The target was translation initiation factor 5A from Pyrobaculum neutrophilum.

Target sequence: MSTKYVEAGELKEGSYVVIDGEPCRVVEIEKSKTGKHGSAKARIVAVGVFDGGKRTLSLPVDAQVEVPIIEKFTAQVLSISGDIIQLMDMRDYKTIEVPMSYVEEEAKGRLAPGAEVEVWQILDRFKIVRVK

Starting binder sequence: DEDFLRRLIERFRRNSDFDDLIDFLEEELGDEIPYFSASEDGDRIYLYAGDNVYILDRRALRVEARRR

In silico complex, binder last:
């Protein structure tokens, strides 16, 4: 699954948006008239879900933006080897490898073989969000 | 175009602050680039506007334009 389109004006803090191909979580939105012709504009500040990079997007409120379709599922930690976490996807019992950098900071200390975790699939990548 | 790039370079040389650059783009160039995104990575600012990406280097005070 990929993305759907919404108008920029429909986004709010906590929404997800794709900016320059990267899925991001909105942390701030300002809407105002700017420029000479007075068109309503949105300034969106968002943080990359995987890279943590801060991005600012400026566009008309009626412009279309991509919103990622996020699939959430349970996986079991099979092993942790260096910076790679091996998971079993409980939906199909296939193995997924997730780098430690794609683990939510709050979850890192609780990871252990046998633990069940909530995983988000966003576009082509997987993020460990929490330990259940 | 050349006028946009010239104005961007002149503004960036005077003030290389990220937030001030965003304000400038929206207030002064908003009719020319109604849609843009920008990010920071160390001493570089990446501005995506139209068919180009502009790389603004704070250490060198230079702006490079590349096609997206």
């Amino acid at each position: 699954m990929s993305t759907k389109y919404v108008e920029a004006g429909e986004l709010k803090e906590g929404s997800y948006v794709v900016i320059d191909g990267e899925p991001c979580r909105v942390v701030e939105i300002e809407k105002s008239k700017t420029g000479k012709h007075g068109s309503a504009k949105a300034r969106i500040v968002a943080v990359g879900v995987f890279d943590g990079g801060k991005r600012t997007l400026s566009l008309p409120v009626d412009a279309q933006v991509e919103v990622p379709i996020i699939e959430k599922f349970t996986a079991q930690v099979l092993s942790i080897s260096g910076d790679i976490i091996q998971l079993m996807d409980m939906r199909d019992y296939k193995t997924i490898e997730v780098p430690m950098s794609y683990v939510e900071e709050e979850a890192k200390g609780r990871l252990a073989p046998g633990a069940e975790v909530e995983v988000w699939q966003i576009l082509d990548r997987f993020k460990i969000v929490r330990v259940k | 175009d050349e006028d946009f790039l010239r104005r961007l370079i002149e503004r960036f040389r005077r003030n290389s602050d990220f937030d001030d650059l965003i304000d400038f783009l929206e207030e002064e160039l908003g009719d020319e680039i109604p849609y843009f995104s920008a990010s920071e990575d160390g001493d570089r600012i990446y501005l995506y506007a139209g068919d180009n990406v502009y790389i603004l280097d704070r250490r060198a005070l230079r702006v490079e334009a590349r096609r997206r």

All structures and binding outcomes described here were predicted computationally, and none was measured.

Engineered into the starting binder, the first parent sequence, F18Y, I22V and Y35G greatly loosened predicted binding. F18 had rested against target T56, I22 against target R43 and T56, and Y35 against target L59. The variant could not be placed reliably, though losing the side chain that covered target L59 was one plausible cost.

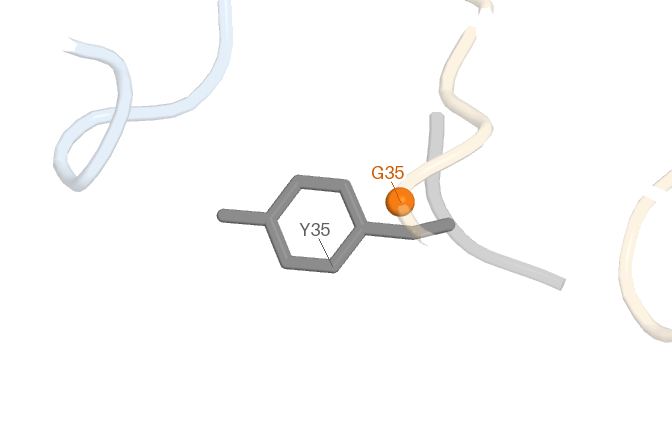
Y35G, with the old binder laid onto the new pose, the old side chain gray and the new one orange; target residues, blue in close-ups, were too distant to draw. Each close-up shows one of several predicted models, with close polar atoms joined by dashes; a bond that most other predictions lack is treated as absent in the text.

The model suggested that I9A, I22V and F36V left affinity about where it was, and the parent sequence was kept. Position 9 made no steady contact. V22 still touched target T56 but no longer R43, and V36 kept the backbone hydrogen bond to target S58 without the packing. New contacts from F18 and D19 to target K54 may have compensated.

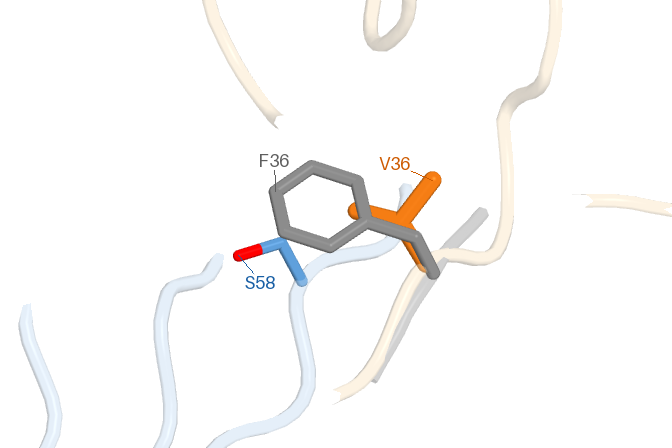
F36V beside target S58.

In silico, the affinity of the F18L, S37A, S39Y variant was on par with the parent sequence, which stayed. L18 reached target K54 as well as T56, and Y39 reached target G53 as well as R55. A37 gave up the hydrogen bond to target D20, so gains and losses may have cancelled.

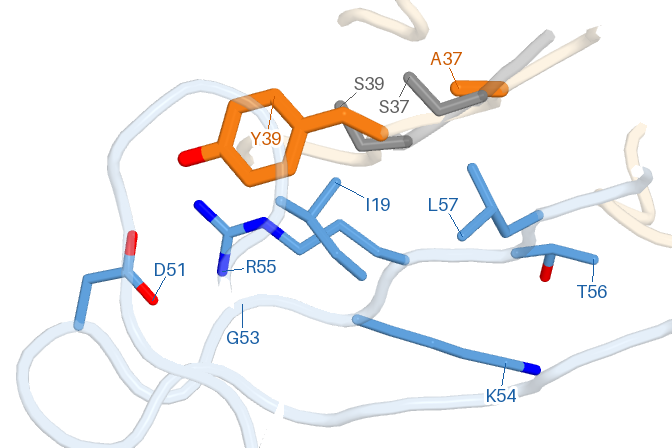
S39Y and S37A with target I19, D51 and G53 through L57.

With P34I, F36I and Y48K, predicted binding deteriorated sharply. The P34 backbone had hydrogen-bonded to target K41, F36 had paired with target S58, and Y48 had leaned on target D20. No dependable complex emerged to show which mutation mattered.

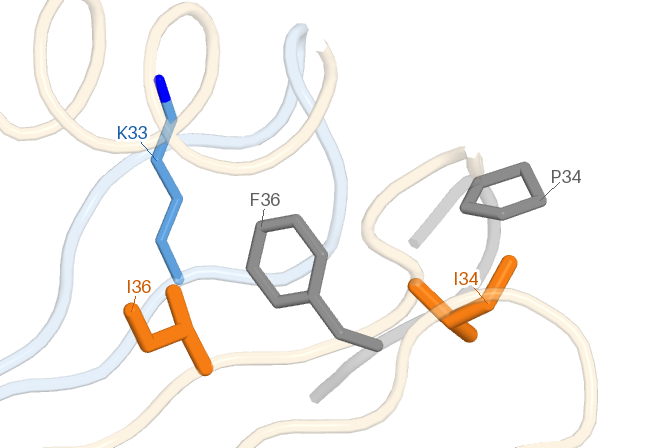
F36I and P34I near target K33, with the old binder laid onto the new pose.

Next to the parent sequence, the I22V, F36L, E40Q variant was predicted to bind slightly better, and it became the new parent. V22 retained target T56, and L36 its backbone bond to target S58. Where E40 had only grazed target K54, Q40 formed a backbone hydrogen bond with it, extending the strand pairing. F18 and D19 also engaged that lysine, and this cluster may explain the small gain.

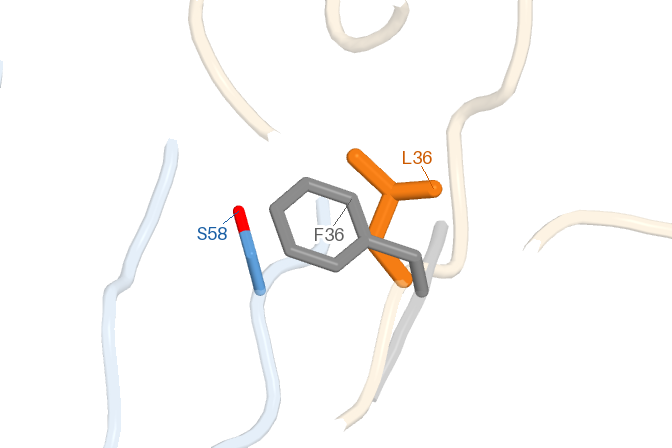
F36L beside target S58.

Introduced into this parent sequence, R7K, F18Y and D23S greatly weakened computed binding. Position 7 stayed out of contact, and Y18 hydrogen-bonded to the backbone of target K54 but stopped packing against target T56. Both S23 and the unchanged E26 were left without a salt bridge to target R43, and neglect of that arginine was a likely cause.

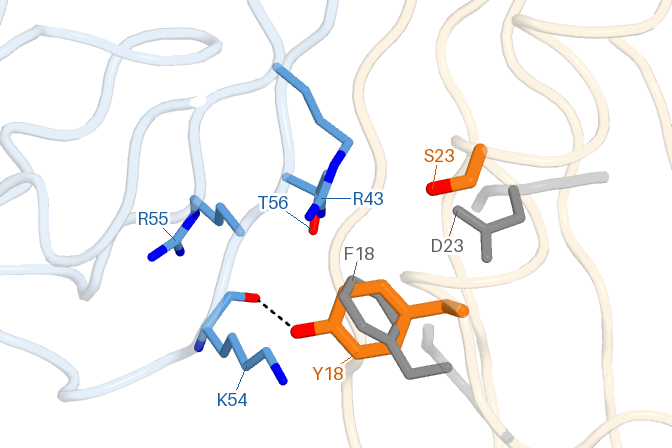
F18Y and D23S with target R43, K54, R55 and T56.

The model suggested that V22N, D23E and P34L left affinity far lower than before, with no trustworthy pose. Asparagine put a polar amide where valine had met target T56, glutamate lengthened the acid that had paired with target R43, and leucine replaced the rigid proline beside target P60. Any of these could have hurt.

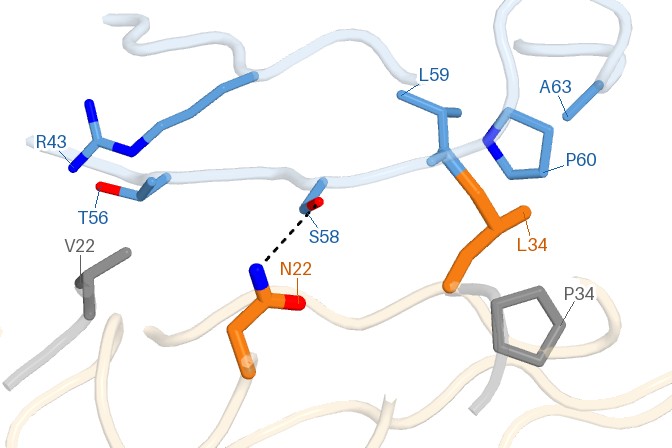
P34L and V22N with target R43, T56, S58, L59 and P60.

For the G30D, P34V, L36Y variant, computed affinity declined steeply relative to the parent sequence. G30 had offered its backbone to target K41, P34 had touched target P60, and L36 had paired with target S58. The new arrangement was uncertain, but replacing both glycine and proline may have reshaped the link between the binder's second helix and first strand.

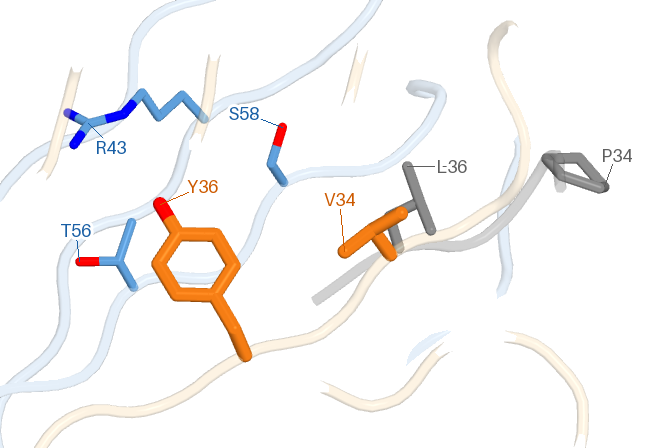
L36Y and P34V near target R43, T56 and S58, with the old binder laid onto the new pose.

With F18A, D31W and P34L, binding was expected to deteriorate severely. Alanine removed the ring that had covered target K54 and T56, leucine displaced the proline next to target P60, and tryptophan added bulk where there had been no steady contact. The model found no convincing complex, leaving the cause open.

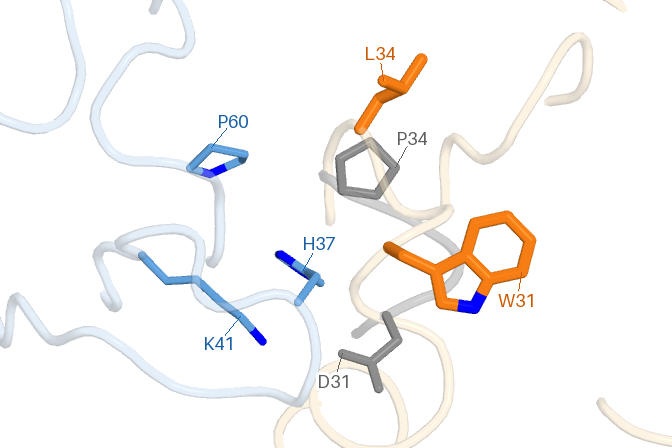
P34L and D31W with target H37, K41 and P60.

Compared with the parent sequence, the E26I, Y35E, S39R variant was predicted to bind far worse. Its placement was unreliable, so only the old contacts offered clues. I26 could not keep the salt bridge to target R43, E35 put a charge where tyrosine had covered the hydrophobic target L57 and L59, and R39 risked repelling target R55.

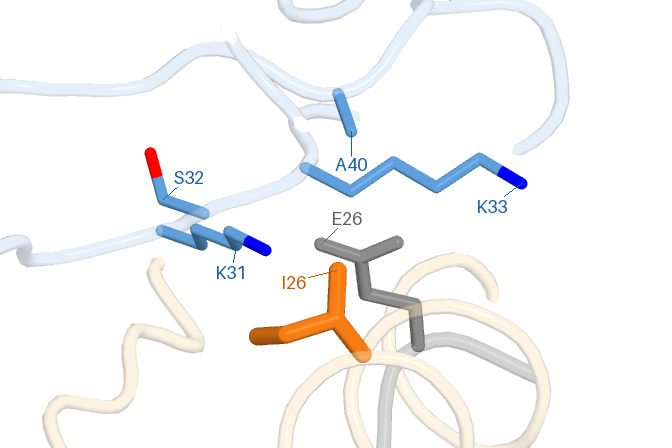
E26I near target K31, S32, K33 and A40, with the old binder laid onto the new pose.

Built into the parent sequence, D19I, E26D and Q40D loosened modelled binding by a large margin. I19 touched target R43 but forfeited the salt bridge to target K54, while the shorter D26 paired with target K41 instead of R43. D40 kept its backbone bond to target K54, making the lost and redirected charge pairs the likelier explanation.

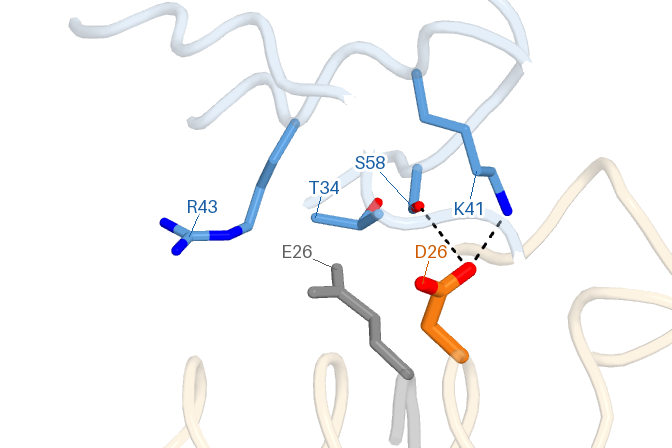
E26D with target T34, K41, R43 and S58.

According to the model, F18Y, Y35V and S39Q left affinity higher than before, and all three were carried forward. Y18 stayed against target K54 and added hydrogen bonds to target T56, including its backbone. V35 kept target L59 but not L57, Q39 still lay against target R55, and P34 regained its backbone bond to target K41. The tyrosine hydroxyl plausibly helped, although F18Y had also appeared in two much poorer variants, so any benefit seemed to depend on the accompanying residues.

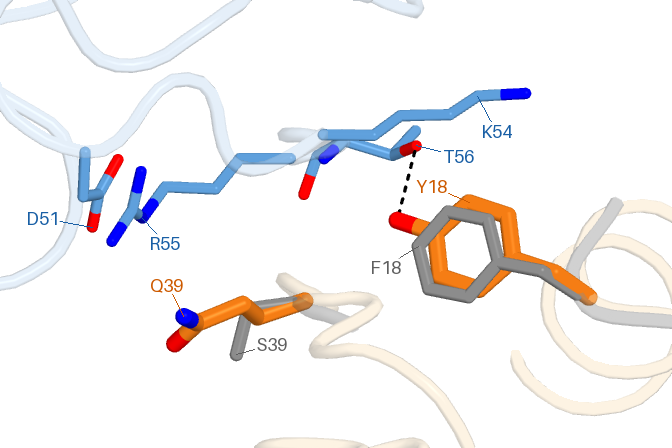
F18Y and S39Q with target D51, K54, R55 and T56.

In silico, the affinity of the F12L, E26I, I33Y variant improved slightly over the parent sequence, which it replaced. Position 12 made no steady contact, and position 33 only brushed target K41 before and after. I26 traded glutamate's polar bonds for packing against target R43 and S58, while D19 gained a salt bridge to that arginine. A hydrophobic side chain may have suited position 26 once another acid took over the charge pairing.

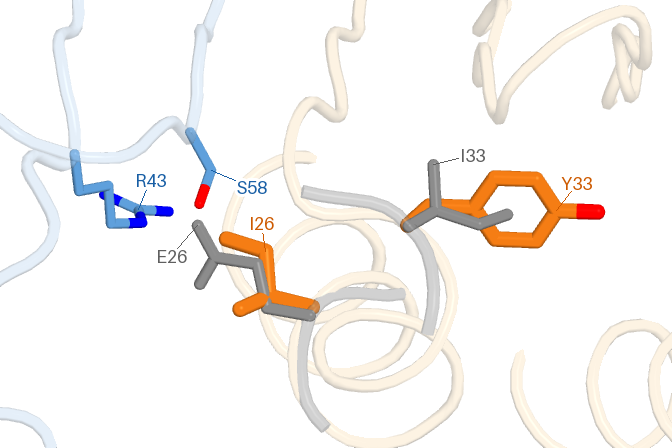
E26I and I33Y with target R43 and S58.

For the V22A, P34T, A38D variant, predicted binding fell drastically, and no pose was credible. Alanine shrank the side chain touching target T56, and threonine replaced the proline that had met target K41 and P60. Aspartate added a charge where the A38 backbone had paired with target T56, perhaps disturbing the joined strands.

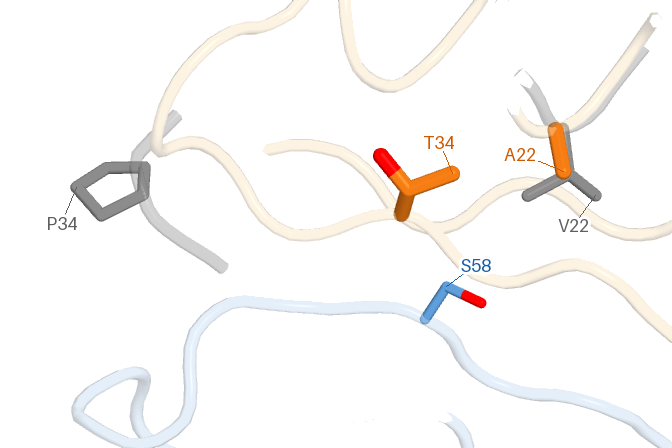
P34T and V22A near target S58, with the old binder laid onto the new pose.

Next to the parent sequence, the D31T, P34D, L36M variant bound worse in the model. The mutated residues' contacts did not explain this: T31 had no steady partner, D34 still met target K41 and P60, and M36 still paired with target S58. Elsewhere, D19, S37 and R68 lost contacts with target R43, L57 and D20, respectively, suggesting a subtle shift of the binder.

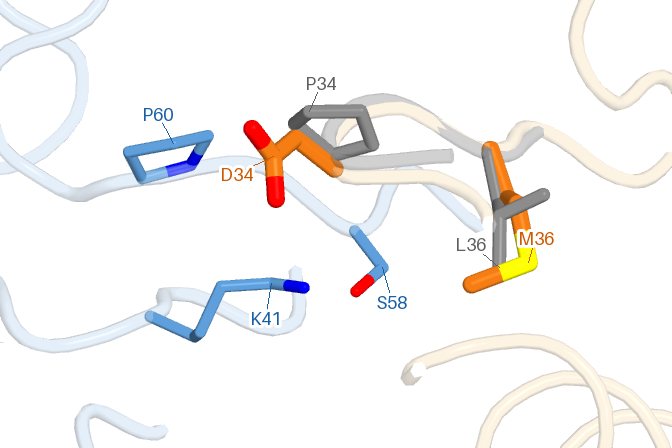
P34D and L36M with target K41, S58 and P60.

Engineered into the parent sequence, I26E, L36V and Q39S loosened predicted binding. E26 recovered its salt bridge to target R43 and hydrogen bond to target S58, but D19 lost its own bridge to the arginine, as if the acids competed. V36 and S39 kept their contacts with target S58 and R55, and packing was gained elsewhere, so the contacts explained the decline only partly.

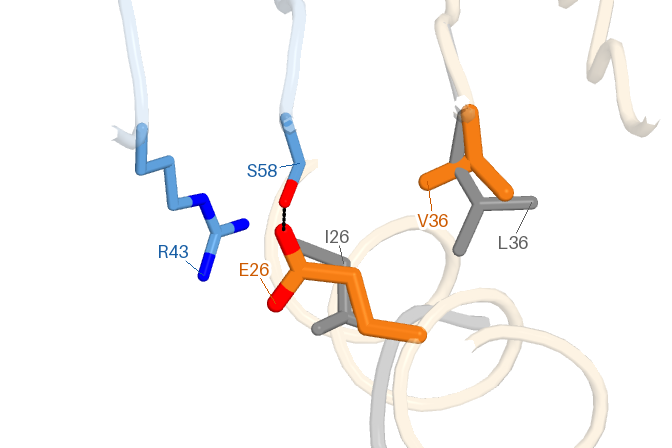
I26E and L36V with target R43 and S58.

The best design carried F12L, F18Y, I22V, E26I, I33Y, Y35V, F36L, S39Q and E40Q. It had a confidently modelled interface and was predicted to bind far better than the starting binder.

Final binder sequence: DEDFLRRLIERLRRNSDYDDLVDFLIEELGDEYPVLSAQQDGDRIYLYAGDNVYILDRRALRVEARRR

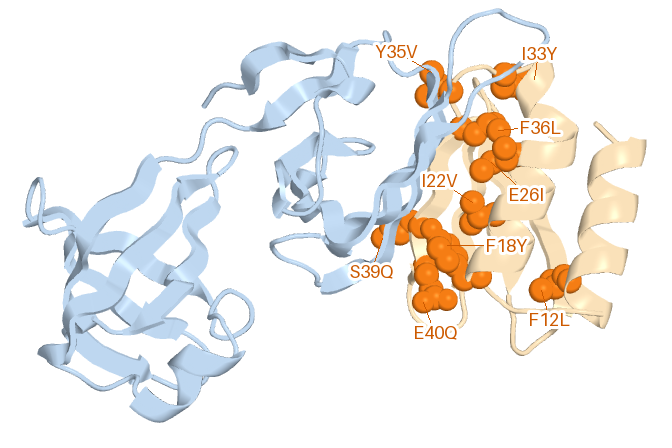
The final complex, with the target pale blue, the binder pale orange and side chains that differ from the start as orange spheres.

Overall, the predictions favored a binder strand whose backbone at positions 36, 38 and 40 paired with target S58, T56 and K54. Around it, they favored a hydrophobic residue at 35 against target L59, an uncharged one at 39 beside target R55, and proline at 34 next to target P60. Binder S37 and R68 supplied polar partners for target D20. On the helix, the preferred combination was tyrosine at 18 for target K54 and T56, compact hydrophobic residues at 22 and 26 for target T56, R43 and S58, and aspartates at 19 and 23 for target R43, with D19 also reaching target K54.

Because mutations always came in groups, these preferences are inferences. The predictions argued against replacing binder P34, removing the acids at 19 or 23, cutting position 18 down to alanine, placing glycine or glutamate at 35, or adding charge at 38 or 39.